# Designing a minibinder for a Chloroflexota octanoyltransferase

Target, octanoyltransferase from Chloroflexota: MLENNVIFQGDAQWLGEDIDYIAAWDFQQELHAKRSKQLIKDTLIFLTHSPIYTTGRRVNHDHILAELGAPLIETDRGGLITYHGPGQLTGYPIIDLKRLNLGPRRYVYVLETTLINTLIDYGIEAFRHEKLTGVWTTKGKIAAIGIKIANGITTHGFALNITTSLDAYAPIIACGIENGRTTSMNEFNATPSIIDVAHNFALKLGEELAIEWTWS

Starting binder: MKEVKIKIGELIATMWKEGESFFIQVQSEDGLDGLWIYPSEDVNEVLKSIEDLDPNAPAELLKLAREAGIA

The two are predicted to dock like this:
């Protein structure tokens, strides 16, 4: 009953745990350049990072409340300060939005929808906030989104807290409101493997975008 | 650095120029949460990036950018 649409092919990759942020950022730029030249398909990469704090462009440090226990790096994504570290699924879709006829707002909406649908499979009710990006629960922000789009092709993406040490958020305002909270799947008694969550996310993103992923 | 902003519902679109590249960043109204950033040397491409937020936003932001000497 697949009567009306071409299913595009894409590639998905688990890079591993404790990946250096700069190394992964360089790899994203390599993939972006290749995608811009049509040398590769749309690509998803998934990983966890070694502990790091990152900011987007044009950010002052008003959101740093105390000394950070890991390096701080300024990046070229949208968004303010956030944390990456063990137990957090980080996903970087390298996707040609022009081919999909998607604007940036619709793409962010797709990422939010995909995360919400992924969380449902683990018994977690999640939603969009009225005024803030990311994915929220009654216990706080569970996933952050910040992207860059150059030549119609995305880099950066999302971070989903699975078993993330939430103490890492104490010195920063990462949830977009003062006194807001971050949370994790673990606070809902869900501790699936990070790789299983990555596979589930990729499948659901593919359903939203009409892409079938081949894993390597 | 010169920049211009417009409000689109609960969001703020900010436009500026660095070297030969134009940038649009979209963030929450209070500036505490960002959604995306869009650089391009083609001013029309960055302006098009906010069209799906409000079809009038590209023209409005371009007018402000010209008045500010950005575009």
């Amino acid at each position: 009953m697949l009567e009306n649409n071409v299913i595009f092919q894409g590639d998905a990759q688990w890079l591993g745990e404790d990946i250096d942020y700069i190394a992964a950022w360089d790899f994203q730029q390599e993939l972006h350049a290749k995608r811009s030249k049509q040398l590769i398909k749309d690509t998803l990469i998934f990983l966890t990072h070694s502990p790091i704090y990152t900011t987007g462009r044009r950010v002052n440090h008003d959101h740093i409340l105390a000394e950070l226990g890991a390096p701080l790096i300024e990046t070229d994504r949208g968004g303010l300060i956030t944390y990456h570290g063990p137990g957090q699924l980080t996903g970087y879709p390298i996707i040609d939005l022009k081919r999909l006829n998607l604007g940036p707002r619709r793409y962010v909406y797709v990422l939010e929808t995909t995360l919400i649908n992924t969380l449902i499979d683990y018994g977690i009710e999640a939603f969009r906030h009225e005024k803030l990006t990311g994915v929220w629960t009654t216990k706080g922000k569970i996933a952050a989104i910040g992207i860059k789009i150059a030549n119609g092709i995305t880099t950066h993406g999302f971070a989903l807290n699975i078993t993330t040490s939430l103490d890492a958020y104490a010195p920063i305002i990462a949830c977009g409101i003062e006194n807001g909270r971050t949370t994790s799947m673990n606070e809902f008694n869900a501790t699936p493997s990070i790789i299983d969550v990555a596979h589930n996310f990729a499948l659901k993103l593919g359903e939203e975008l009409a892409i079938e992923w081949t894993w390597s | 650095m010169k920049e211009v902003k417009i409000k689109i519902g609960e969001l703020i679109a900010t436009m500026w120029k660095e070297g030969e590249s134009f940038f649009i960043q979209v963030q929450s109204e209070d500036g505490l949460d960002g959604l995306w950033i869009y650089p391009s040397e083609d001013v029309n491409e960055v302006l098009k990036s906010i069209e799906d937020l409000d079809p009038n936003a590209p023209a409005e932001l371009l007018k402000l950018a010209r008045e500010a000497g950005i575009a």

All structures and binding outcomes here are computed predictions, not measurements.

## Design 1

Does Ile37Val enhance binding relative to the starting binder, our first reference?

Prediction: No, it greatly reduces binding. Ile37, on the binder's fourth strand, rests against the target's Arg57, Arg77, Gly78 and Lys148. Valine keeps the backbone hydrogen bonds to target Ile147 and Ile149 but no longer reaches Gly78 or Lys148. Being one carbon shorter, it probably leaves this site underfilled.

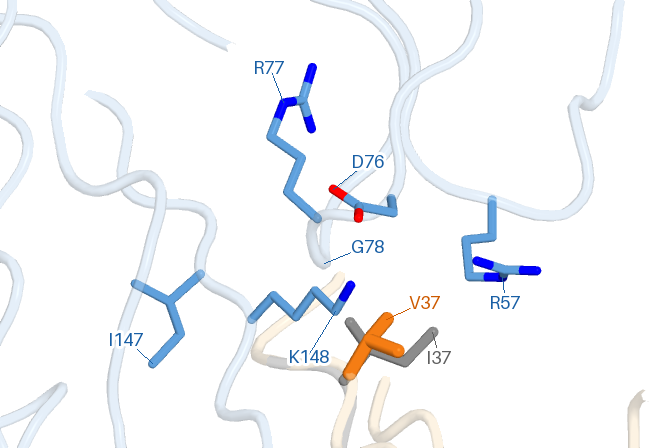
Ile37Val near Arg57, Arg77, Gly78 and Lys148, with the old side chain gray, the new one orange and target residues blue. These views use one predicted model apiece and draw its polar contacts as dashes; the text counts only contacts that most of the models share.

## Design 2

Does Ser28Tyr push the binder's affinity up or down?

Prediction: Up, by a wide margin. Ser28, on the third strand, only grazes the target's Lys131 and Leu132. Tyrosine lies against both, reaches Thr133 and hydrogen-bonds to Arg105. Covering this loop with a larger side chain apparently outweighs some contacts lost elsewhere. This design becomes the reference.

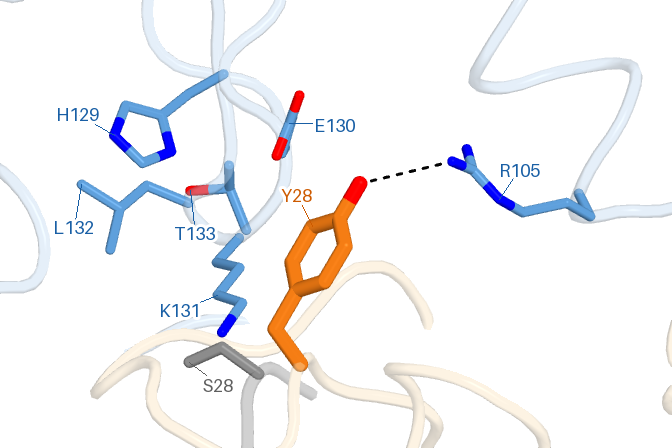
Ser28Tyr beside target Arg105, Lys131, Leu132 and Thr133.

## Design 3

How would you rate Tyr28Glu as a change to binding?

Prediction: Very harmful, most likely. Glutamate still touches the target's Leu132 and adds hydrogen bonds to Thr133, but gives up Lys131 and Arg105. Although both are positive, it forms no salt bridge with either. A charged group seems a poor substitute for a largely nonpolar one here, and Tyr28 stays.

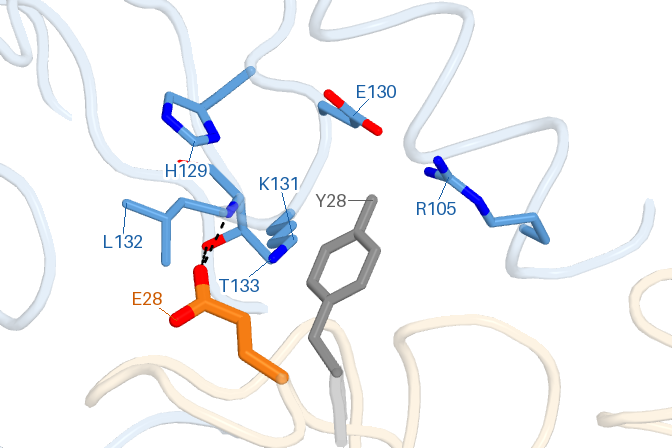
Tyr28Glu with the target's Arg105 and Lys131 to Thr133.

## Design 4

What does Asp30Asn/Pro39Glu do to the binder's recognition of the target?

Prediction: Recognition improves. Loop residue 30 has no lasting target contact in either form. On the fourth strand, Glu39 retains proline's contacts with target Lys148 and Ala150, adding a salt bridge to Lys148 and backbone hydrogen bonds to Ile149 and Asn151. Unlike proline, it has a backbone NH to donate, which may help the strands pair. Glu39 is the likelier contributor, though neither change is tested alone. Both enter the reference.

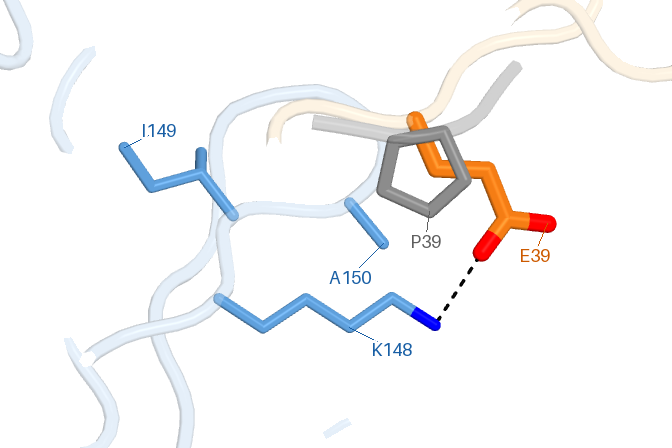
Pro39Glu alongside target Lys148, Ile149 and Ala150.

## Design 5

Does Glu10Tyr/Trp36Arg enhance binding?

Prediction: No, it sharply reduces binding, and the binder cannot be reliably placed on the target. In the reference, loop residue Glu10 just brushes target Lys131, while Trp36, on the fourth strand, sits against Pro104, Arg105 and Ile147. Trading that ring for a positive charge near Arg105 could be the cause, but there are no dependable new contacts to check, and Tyr10 may contribute. Neither change is kept.

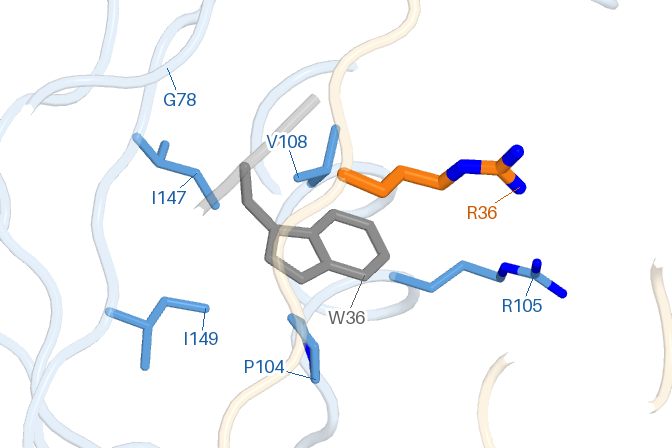
Trp36Arg with target Pro104, Arg105 and Ile147.

## Design 6

Which way does Tyr28Ser/Trp36Pro move affinity?

Prediction: Far down. Ser28 lets go of the target's Lys131 to Thr133 loop. Pro36 touches target Pro104, Val108, Ile147 and Ile149 but loses Arg105, and proline generally suits strands poorly. Since Design 2 already favors tyrosine over serine, the proline's share of the loss is unclear. The reference stands.

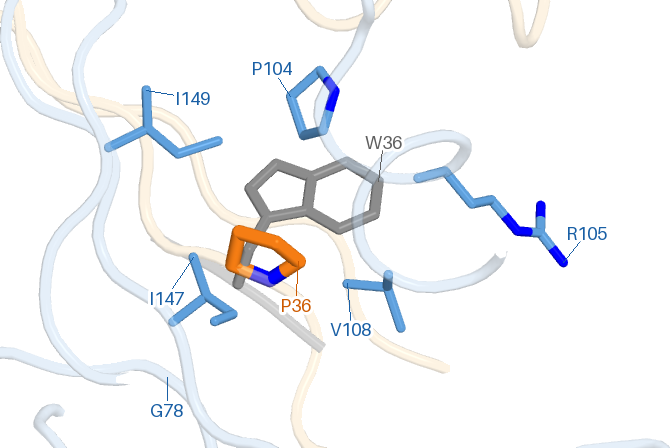
Trp36Pro among target Pro104, Arg105, Val108, Ile147 and Ile149.

## Design 7

How does Glu39Tyr rate as a modification to binding?

Prediction: Strongly harmful, most likely. Tyrosine preserves the backbone hydrogen bonds and the contacts with target Lys148 and Ala150, but cannot form the salt bridge to Lys148. The binder's Asp33 also loses its bridge to target Lys141. This suggests that the charge of Glu39 matters beyond strand pairing, and it is retained.

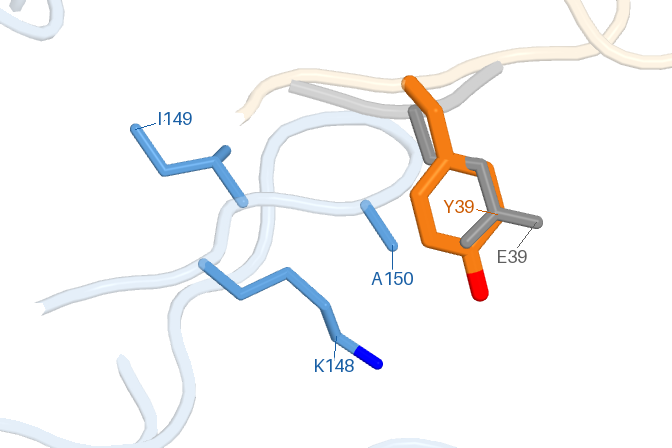
Glu39Tyr next to the target's Lys148, Ile149 and Ala150.

## Design 8

How does Glu45Asp affect recognition of the target?

Prediction: Recognition looks essentially the same. Glu45, on the binder's helix, forms a salt bridge with target Lys98, touches Asn151 and hydrogen-bonds to the Gly152 backbone. The shorter aspartate keeps only the bridge, so the other contacts appear dispensable. The reference is unchanged.

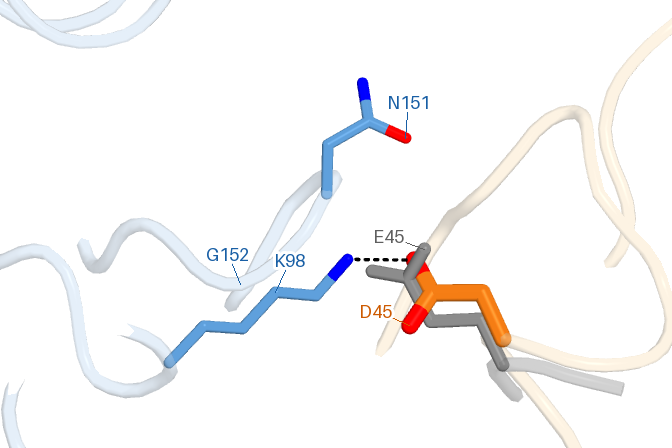
Glu45Asp near target Lys98, Asn151 and Gly152.

## Design 9

Does the Tyr28Met/Glu45Ala variant enhance binding?

Prediction: No, binding is about the same. Met28 only skims target Lys131, where tyrosine also covered Leu132 and Thr133, and Ala45 loses hold of the target altogether. The contacts do not explain why this is tolerated. The result does suggest that neither the ring at 28 nor the bridge to Lys98 is indispensable. Neither change is adopted.

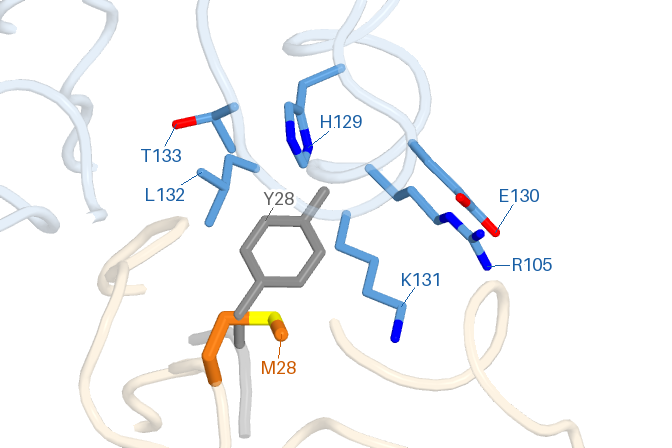
Tyr28Met beside the target's Lys131, Leu132 and Thr133.

## Design 10

In your opinion, does Glu3Val raise or lower affinity?

Prediction: Neither, it seems. Glu3, near the binder's N-terminus, forms a salt bridge with target Arg58, which valine scarcely reaches. The bridge may be worth little because water competes for both charges. Glu3 remains.

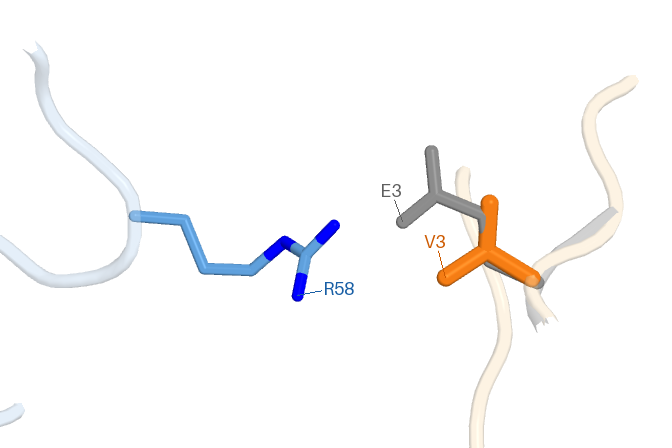
Glu3Val with target Arg58.

## Design 11

What rating would you give Gly34Thr/Glu45Asp/Asp52Glu for binding?

Prediction: Beneficial, most likely. In the loop before the fourth strand, Thr34 settles against target Gly78, where glycine made only glancing contacts nearby. Asp45 keeps the bridge to target Lys98. On the helix, Asp52 hardly reached the target, whereas the longer Glu52 meets Gly103 and Arg105 and hydrogen-bonds to the backbone of Arg105 and Arg106. Backbone NH groups at the start of a helix, as here, suit a carboxylate well.

Asp45 alone looked neutral, so the gain probably comes from Thr34, Glu52 or the combination. All three join the reference.

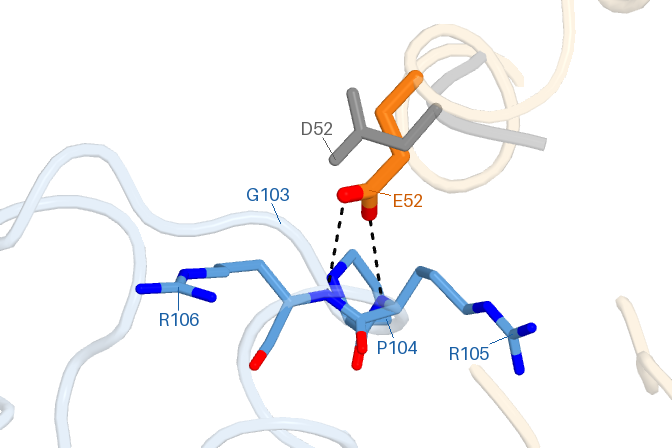
Asp52Glu by target Gly103, Pro104, Arg105 and Arg106.

## Design 12

What effect does Glu3Asp/Ser40Glu have on recognition?

Prediction: Recognition suffers badly. Asp3 keeps the bridge to target Arg58, although the binder's Lys5 now lies near that like charge. On the fourth strand, Glu40 exchanges serine's hydrogen bond to target Asn151 for simple contact and bridges to Lys98. Meanwhile, the binder's Asp45 loses Lys98 and its Tyr38 loses target Gly152. Position 3 tolerated valine, so disruption around Glu40 is the likelier cause, though it is not isolated. Both changes are dropped.

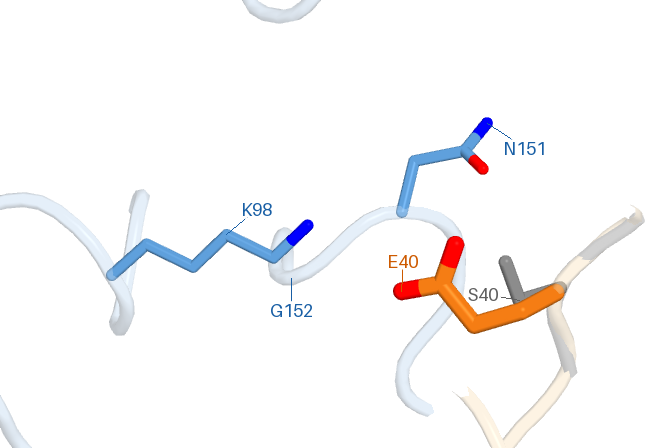
Ser40Glu among target Lys98, Asn151 and Gly152.

## Design 13

Does Phe23Leu strengthen binding?

Prediction: No, binding is essentially unaltered. Phe23, on the third strand, leans on target Arg57, while leucine makes only faint contact. Aromatic rings often pair well with arginine, but this pairing appears to add little. The reference keeps Phe23.

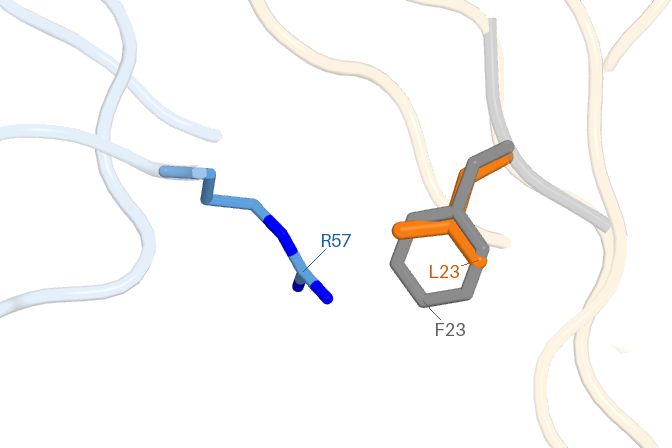
Phe23Leu beside target Arg57.

## Design 14

Does Glu18Tyr/Glu52Ser send affinity up or down?

Prediction: Down. Glu18, on the second strand, had a salt bridge to target Arg57, and Glu52 held the backbone of Arg105 and Arg106. Neither replacement stays in contact with the target. Either loss could account for the decline, and both glutamates are retained.

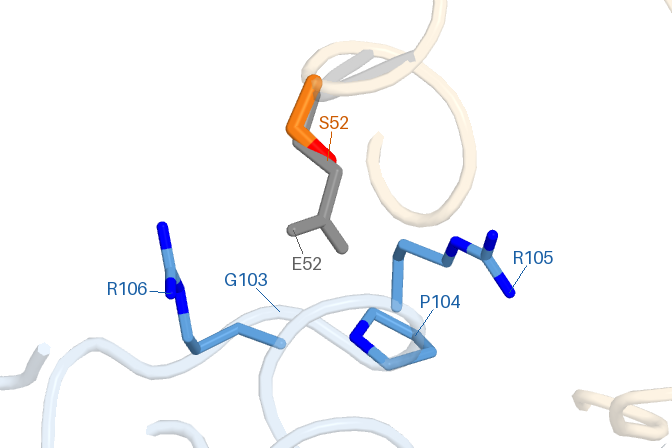
Glu52Ser near the target's Gly103 to Arg106.

## Design 15

How would you rate Glu3Met/Glu18Ile/Tyr28Ser for binding?

Prediction: Harmful, most likely. Met3 touches target Arg58 without a salt bridge, Ile18 loses the bridge to Arg57, and Ser28 trades tyrosine's hold on Lys131 and Leu132 for a light touch on Lys131. Serine at 28 could explain the decline by itself, so the importance of Glu18 remains uncertain. None of these changes is kept.

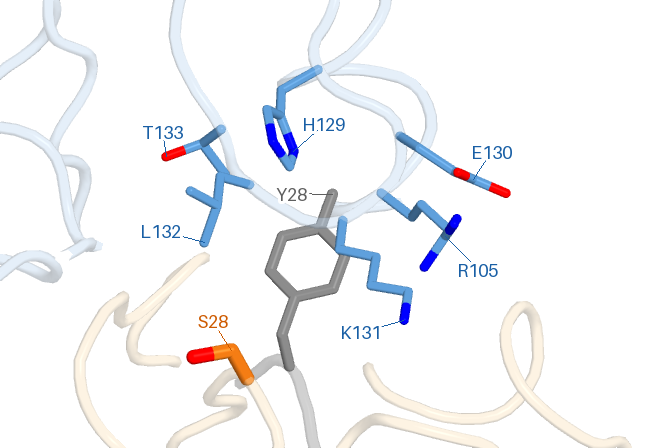
Tyr28Ser with target Lys131, Leu132 and Thr133.

## The final binder

Design 11 is the best overall. It carries Ser28Tyr/Asp30Asn/Gly34Thr/Pro39Glu/Glu45Asp/Asp52Glu and is predicted to bind far better than the starting binder, with a confidently modelled interface.

Final sequence: MKEVKIKIGELIATMWKEGESFFIQVQYENGLDTLWIYESEDVNDVLKSIEELDPNAPAELLKLAREAGIA

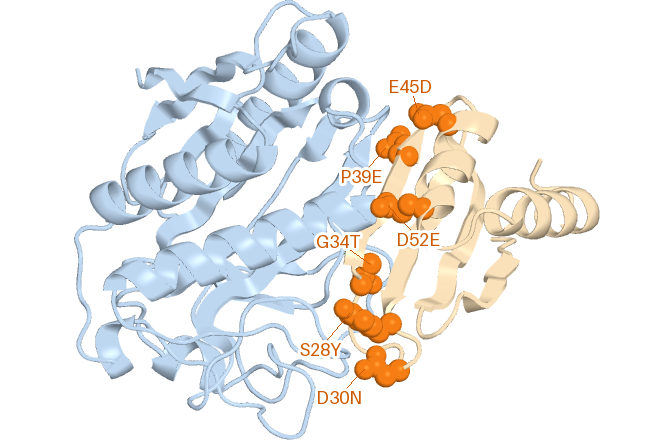
The final complex, with the target pale blue, the binder pale orange and side chains that differ from the start as orange spheres.

## What this target wants

The predictions favor a binder whose fourth strand pairs with the target around Ile149, with isoleucine at 37 filling the space by Arg57, Arg77 and Gly78, and glutamate at 39 meeting Lys148. Tyrosine is favored at 28, against the target's Lys131 and Leu132, though methionine is tolerated in one combination.

With less certainty, because these positions change only alongside others, the predictions favor tryptophan at 36 against the target's Pro104, Arg105 and Ile147, a small polar serine at 40 by Asn151, and glutamate at 52 reaching the backbone of Arg105 and Arg106. Binder residues Glu18, Asn30 and Thr34 are worth keeping on similarly shared evidence, while positions 3, 23 and 45 look forgiving.

The predictions argue against valine at 37, tyrosine at 39, and serine or glutamate at 28, and more tentatively against arginine or proline at 36 and glutamate at 40. Although this target surface is rich in arginine and lysine, an acidic side chain is expected to help only where it fits without displacing better contacts.